# Side-chain swaps in a minibinder against a DUF2218 protein

The surface covered by the minibinder lay mainly along two helices of a DUF2218 domain-containing protein from an unclassified Roseateles, and extended onto a neighboring strand and loops. It mixed aliphatic and aromatic side chains with histidines and charged residues, including lysines on one helix and arginines just past the end of the other.

Target sequence: MLKSQASVATPMAEQFLFKLAKHFAKKIPVQQESHQAQLRFEFGDCRMSIAGEGESLALVFDCETPDAATQQRLHWVLDAHLELLTRREPLRPVWRALES

Starting minibinder, 94 residues: DEDEDEDEIERLLDIIEQILVEGGDDDDEFDRAMDLADRIVDIARANNLEAALRRLIDRVLRRLESSDDPRERRAARDFRAMARFMLTWYRAFQ

Co-folded model of the target and the binder:
């Protein structure tokens, strides 16, 4: 399993988590709590969580996929959704691979 | 038939275009546009209409980008993001 993470610093982190979870729940299993949601794609998993506070508030994505092709696919899906959510003040996730 | 499914996709894309031109800054209206985009992807996937979806998307983008109306030119940015969303979503579950 390959792991990757991105962190998006924004005062809107909670609102973005809620909107993303609501949207994905129409198509995939989603387990949502107040500050965390698990997205269960057929090709991988992503956990969204809130980190930090005040000026360091961020929406964090932790992804786990079986290979590099599915990792890229999951990143593309998340990038496209974030592009829409951050259209007013563009923020792009910067993905980094983690040790598997 | 195929023509009916393509006509429905085109109709829904036109509604999305209208939302983005008229109410793109309104979060509730933008959420409505995202719901319509989900429906477009469902229709396109059920009927193997990726090529038609791309063609119809390109037609709307070209119309918005060439417009003399600054609202339509601004909406082109949002529509391009919406198009990328639809095409990535289409391919995500192949």
């Amino acid at each position: 399993m390959l792991k990757s993470q991105a962190s998006v610093a924004t005062p809107m982190a909670e609102q973005f988590l809620f909107k993303l979870a609501k949207h994905f729940a129409k198509k995939i299993p989603v387990q949502q709590e107040s500050h965390q949601a698990q997205l269960r794609f057929e090709f991988g998993d992503c956990r969204m969580s809130i980190a930090g506070e005040g000026e360091s508030l961020a929406l964090v994505f932790d992804c786990e996929t079986p290979d590099a092709a599915t990792q890229q696919r999951l990143h593309w899906v998340l990038d496209a959704h974030l592009e829409l959510l951050t259209r007013r003040e563009p923020l792009r996730p910067v993905w980094r691979a983690l040790e598997s | 038939d195929e023509d009916e499914d393509e006509d429905e996709i085109e109709r829904l894309l036109d509604i999305i275009e209208q939302i983005l031109v008229e109410g793109g800054d309104d979060d509730d209206e933008f959420d409505r546009a995202m719901d319509l985009a989900d429906r477009i992807v469902d229709i396109a996937r059920a009927n193997n209409l990726e090529a038609a979806l791309r063609r119809l998307i390109d037609r709307v983008l070209r119309r918005l980008e060439s417009s003399d109306d600054p609202r339509e030119r601004r909406a082109a940015r949002d529509f391009r993001a919406m198009a990328r969303f639809m095409l990535t979503w289409y391919r995500a579950f192949q």

No experiment informed this work, so all structures and effects on binding were computational predictions. A script chose the swaps and applied them to the parent, meaning the best design up to that point.

At the start, the binder met the target mainly through helices 2 and 4 and the loop leading into helix 2. Helix 2 set aspartates against the target's Lys19, Lys26 and Lys27, while helix 4 supplied much of the nonpolar contact.

## Design 1: M82V/F85T

The helix 4 swaps M82V/F85T were predicted to weaken binding. Val82 still lay against the target's Leu84, as the methionine had. Binder Phe85 had spanned target His23, His81 and Leu84, whereas Thr85 kept only His81 of these and added a hydrogen bond to the backbone of target Ala80.

A short polar side chain probably covered this patch too poorly for the hydrogen bond to compensate, although the valine may have shared the blame. The starting design remained the parent.

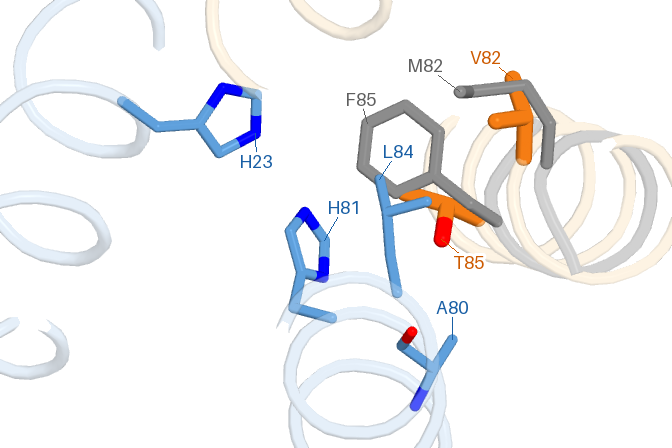
F85T and M82V are shown with target His23, Ala80, His81 and Leu84, with old side chains in gray, new ones in orange and target residues in blue. These views use one predicted model apiece and draw its polar contacts as dashes; the text counts only contacts that most of the models share.

## Design 2: L20F/F30L

With L20F/F30L, predicted affinity was higher. In helix 1, Leu20 had made no lasting contact with the target, and Phe20 only grazed its Arg87. In helix 2, Phe30 had rested against target Leu84 and Arg87, and Leu30 retained Leu84. The backbone of binder Gly23 also gained a hydrogen bond to target Arg88.

Leucine may have fitted beside the target's Leu84 more easily than a rigid ring, letting the nearby loop settle, but this design did not separate the swaps. Both were carried forward.

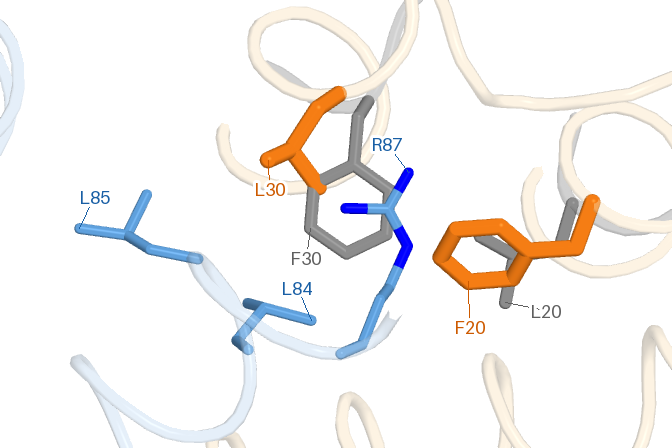
F30L and L20F appear with target Leu84, Leu85 and Arg87.

## Design 3: D38A/D42N

The modelled interface deteriorated after D38A/D42N in helix 2. In the parent, Asp38 lay against the target's Lys27 and Asp42 formed a salt bridge with it. Ala38 hardly reached that lysine, Asn42 had no steady partner, and binder Ala92 lost contact with target Phe43.

Removing both negative charges near a lysine plausibly cost electrostatic attraction, though the share of each swap was unknown. Neither was kept.

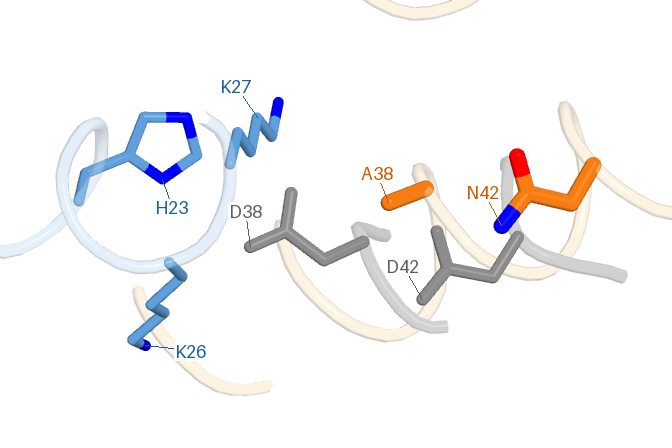
D38A and D42N are drawn with target His23, Lys26 and Lys27.

## Design 4: T88S

T88S, in helix 4, was expected to enhance affinity. Thr88 had touched the target's Trp76, Val77 and Ala80, and serine, smaller by a methyl group, kept Trp76 and Val77. Binder Leu87 now reached target Trp76 as well. Less favorably, binder Ala81 lost contact with target Glu83, and binder Arg84 came near the similarly charged target Arg92.

Losing the methyl may have let helix 4 sit more comfortably against the target helix. The Ser88 design became the parent.

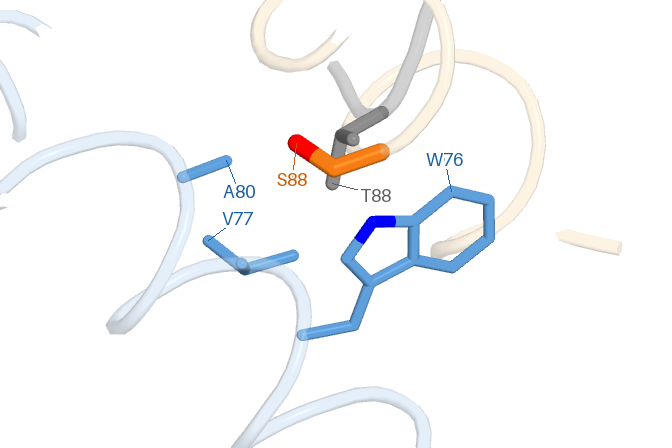
T88S is shown beside target Trp76, Val77 and Ala80.

## Design 5: D14A/F85M

The pair D14A/F85M was predicted to strengthen binding. Position 14, in helix 1, had no steady target contact with either side chain. In helix 4, Met85 touched only target His81, where the phenylalanine had also reached His23 and Leu84. Binder Trp89 gave up target Phe24 and His81 for Ile28, and the salt bridge to target Lys27 passed from binder Asp42 to Asp38.

The contacts alone did not explain the gain. A flexible nonpolar side chain may have let its neighbors settle, and alanine may have favored the helical structure of helix 1. Both swaps entered the parent.

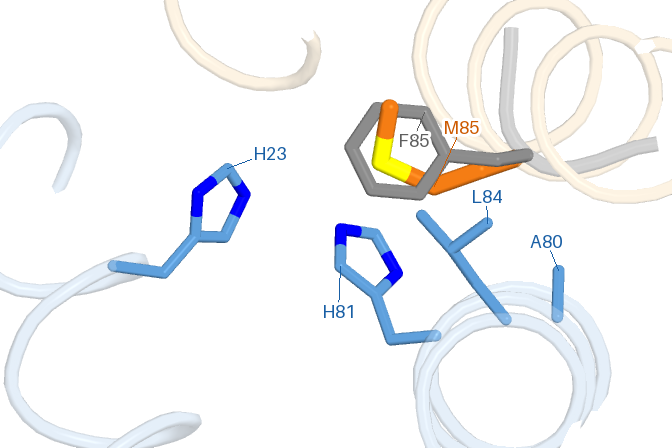
F85M is drawn among target His23, Ala80, His81 and Leu84.

## Design 6: A81M

The modelled interface improved with A81M. The parent's alanine, in helix 4, reached only the target's Leu84. Methionine kept that contact and extended to target Arg87 and Pro90, while binder Leu30 picked up target Leu85.

The longer side chain probably covered surface that alanine had left open, since a proline ring and the aliphatic stem of an arginine both suit a nonpolar partner. Met81 was carried forward.

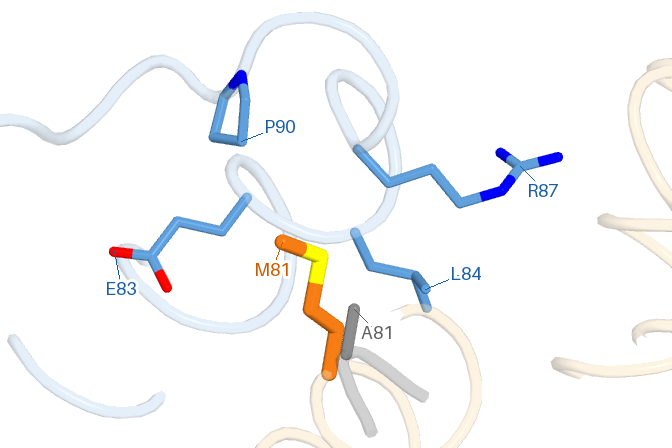
A81M appears with target Glu83, Leu84, Arg87 and Pro90.

## Design 7: D27E

D27E left predicted affinity essentially unchanged. Asp27, in helix 2, formed a salt bridge with the target's Lys19, and glutamate preserved it while also lying along the lysine. The charge pairing seemed to tolerate either length of side chain. The parent kept Asp27.

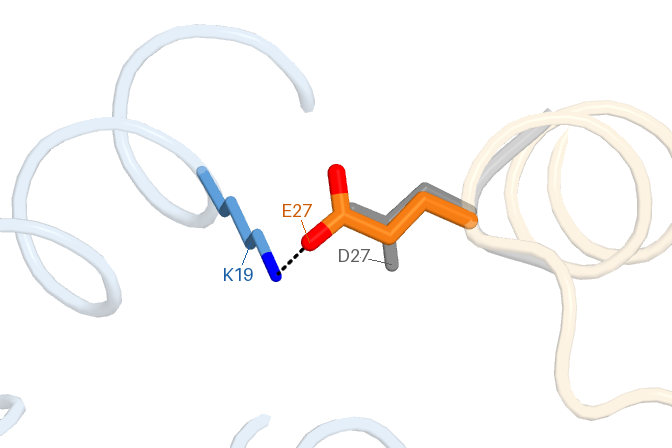
D27E is shown next to target Lys19.

## Design 8: D68G

After D68G, the modelled interface was about as good as before. Neither aspartate nor glycine made steady contact with the target from this binder loop, which was consistent with the lack of effect. The swap was not adopted.

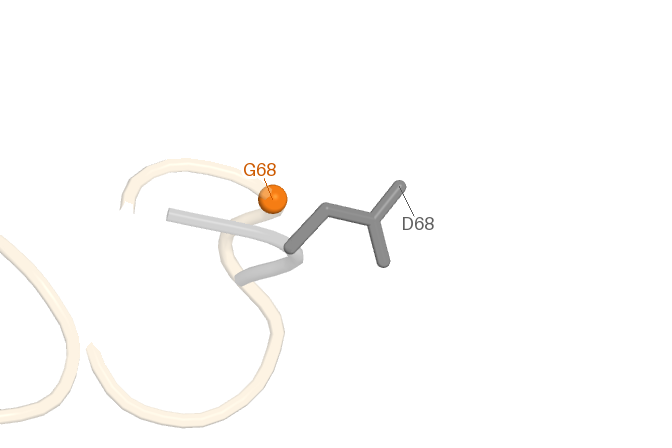
D68G is shown with no target residue close enough to be drawn.

## Design 9: G24P/D38S

Predicted affinity was lower for G24P/D38S. In the loop before helix 2, Pro24 kept glycine's backbone hydrogen bond to target Arg87 and added another to Arg88. In helix 2, Ser38 only brushed target His23 and Lys27, losing the close contact and salt bridge that aspartate had made with the lysine. Binder Arg84 gained contact with target Ala80, while binder Leu30 lost target Leu85.

The missing charge pair was a likely cause, though proline could also have constrained the loop unfavorably. The parent stayed as it was.

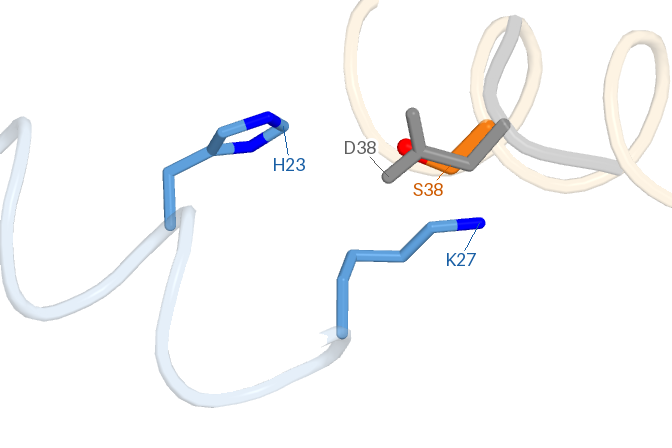
D38S is drawn with target His23 and Lys27.

## Design 10: G23I

G23I was expected to make little difference to affinity. The backbone hydrogen bond from this loop glycine to the target's Arg88 disappeared, and isoleucine made only glancing contact with target Arg87. That hydrogen bond therefore appeared dispensable in this parent. Gly23 was retained.

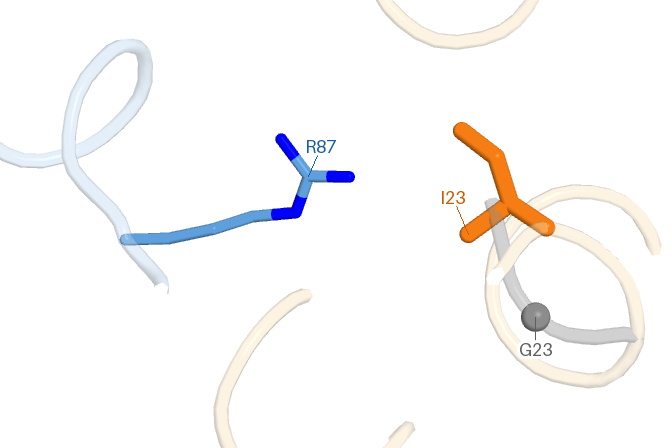
G23I appears beside target Arg87.

## Design 11: L30I/D38E

Together, the helix 2 swaps L30I/D38E were predicted to weaken binding sharply. Ile30 held on to target Leu84 and Arg87 but lost leucine's contact with Leu85. Glu38 still lay against target Lys27, yet no longer formed the salt bridge, which passed to binder Asp42. Binder Trp89 traded target Ile28 for Phe24, and binder Arg77 came close to the positive charge of target Arg88.

Both swaps were chemically conservative, so geometry was the likely problem: branching nearer the backbone and a longer acid may together have shifted helix 2. The contacts did not fully account for so large a loss or assign it to one swap. Both were discarded.

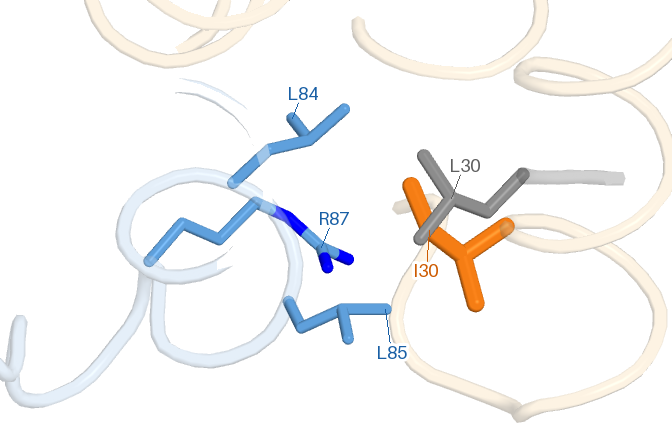
L30I is shown with target Leu84, Leu85 and Arg87.

## Design 12: D35N

Predicted affinity held steady with D35N. The helix 2 aspartate had formed a salt bridge with the target's Lys26, whereas asparagine rested against that lysine and hydrogen-bonded to it. Binder Met85 also gained contact with target Leu84. A neutral polar partner seemed sufficient for this lysine, but offered no advantage, and Asp35 stayed.

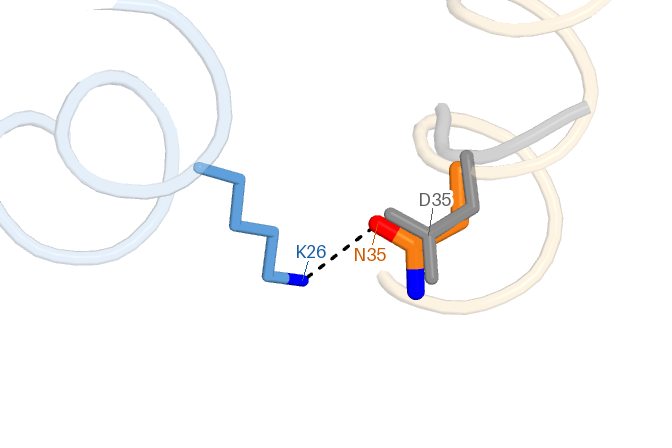
D35N is drawn next to target Lys26.

## Design 13: M85R

M85R, in helix 4, was expected to reduce affinity. Arginine kept methionine's contact with the target's His81 and added a hydrogen bond to it. Binder Trp89 moved from target Ile28 back to Phe24 and His81, and the salt bridge with target Lys27 switched from binder Asp38 to Asp42.

Placing a charge among the target's histidines and Leu84 probably cost more in lost hydration than the hydrogen bond returned. The parent kept Met85.

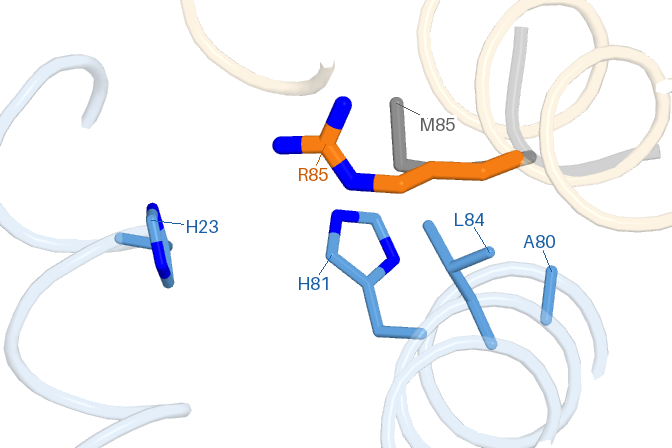
M85R appears among target His23, Ala80, His81 and Leu84.

## Design 14: L30R

With L30R, the modelled interface deteriorated. From helix 2, leucine had nestled against the target's Leu84, Leu85 and Arg87. Arginine retained only Leu85 and brought its positive charge near target Lys19. Lost nonpolar contact and charge repulsion were both plausible causes, and the swap was dropped.

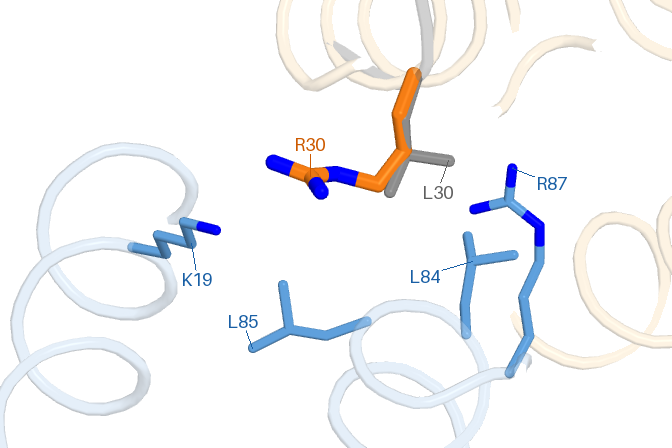
L30R is shown with target Lys19, Leu84, Leu85 and Arg87.

## Design 15: L30V/D78N

L30V/D78N produced no clear change in predicted affinity. Val30 kept target Leu84 and Arg87 but fell short of Leu85. In helix 4, Asp78 had formed salt bridges with target Arg87 and Arg88, whereas Asn78 only skimmed Leu84 and Arg87. Binder Gly24 lost its hydrogen bond to target Arg87, and binder Met81 lost target Pro90.

New contacts may have compensated: binder Asp25 made backbone hydrogen bonds to both arginines, and binder Asp27 paired with target Arg87. Since valine branches as isoleucine does, branching at position 30 seemed unlikely to explain the L30I/D38E result alone. The parent was unchanged.

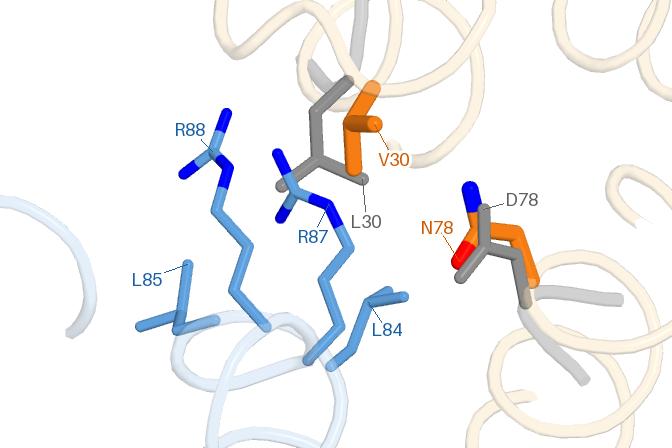
L30V and D78N are drawn with target Leu84, Leu85, Arg87 and Arg88.

## Design 16: F20L/G24V

For F20L/G24V, predicted binding was much like the parent's. Restoring leucine in helix 1 removed Phe20's faint contacts with target Leu84 and Arg87. In the loop, Val24 kept the backbone hydrogen bond to target Arg87, leaned against that residue and also bonded to Arg88. The salt bridges from binder Asp25 to target Arg88 and from binder Asp78 to target Arg87 were lost, as was binder Leu30's contact with that arginine.

Phe20 thus appeared inessential, although valine could have masked its loss. Neither swap was adopted.

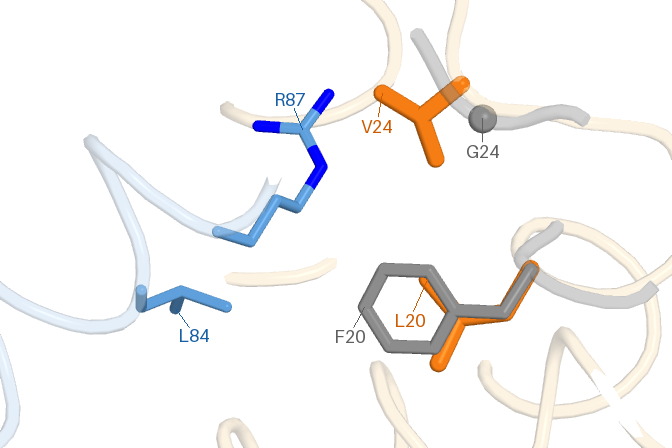
G24V and F20L appear with target Leu84 and Arg87.

## Final design: D14A/L20F/F30L/A81M/F85M/T88S

Design 6 was the best overall. Its predicted affinity was far higher than that of the starting design, and its interface was modelled with confidence.

Final sequence: DEDEDEDEIERLLAIIEQIFVEGGDDDDELDRAMDLADRIVDIARANNLEAALRRLIDRVLRRLESSDDPRERRAARDFRMMARMMLSWYRAFQ

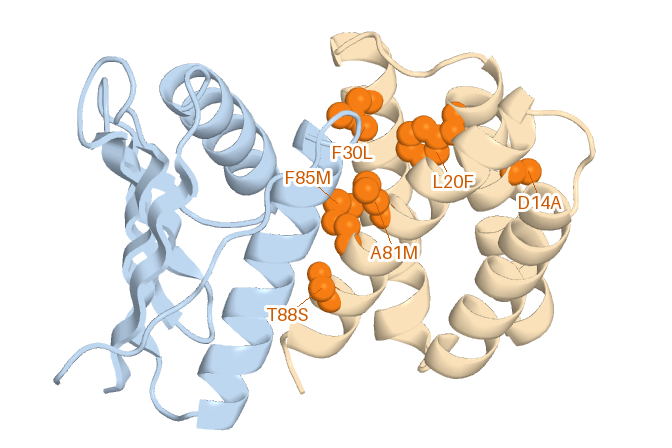
The whole final complex is shown with the target in pale blue, the binder in pale orange and the side chains that differ from the start as orange spheres.

## What the target wanted from a binder

The predictions favored a largely nonpolar face on helix 4, with each side chain sized to its site. Binder Met81 reached target Leu84, Arg87 and Pro90, and the small Ser88 suited target Trp76 and Val77. These had the firmest support, since each arrived as a single swap. At position 85, facing target His81, methionine was preferred to arginine, while its advantage over phenylalanine came from a paired design. Binder Met34 and Met82 also covered target Leu84. Binder Trp89 lay against target Lys27, Ile28, Phe41 and Val77, and binder Ala92 and Phe93 met target Phe43, though none of those last three binder positions was varied.

On helix 2, the predictions favored an aliphatic residue at position 30, with leucine retained and valine tolerated in a paired design, and acidic or polar partners for the target's lysines. Either acid served at binder position 27, and asparagine could replace Asp35. Asp38, opposite target Lys27, looked worth preserving: every design that replaced it had lower predicted affinity, though each carried another swap. Target Arg87 and Arg88 were met by binder Asp25, Asp78 and the loop backbone, in a network that tolerated some rearrangement.

The predictions argued against arginine at binder positions 30 and 85, against stripping the acids near target Lys27, and most strongly against the seemingly mild pair L30I/D38E. They also disfavored both designs that traded a nonpolar side chain at binder position 85 for a hydrogen-bonding one.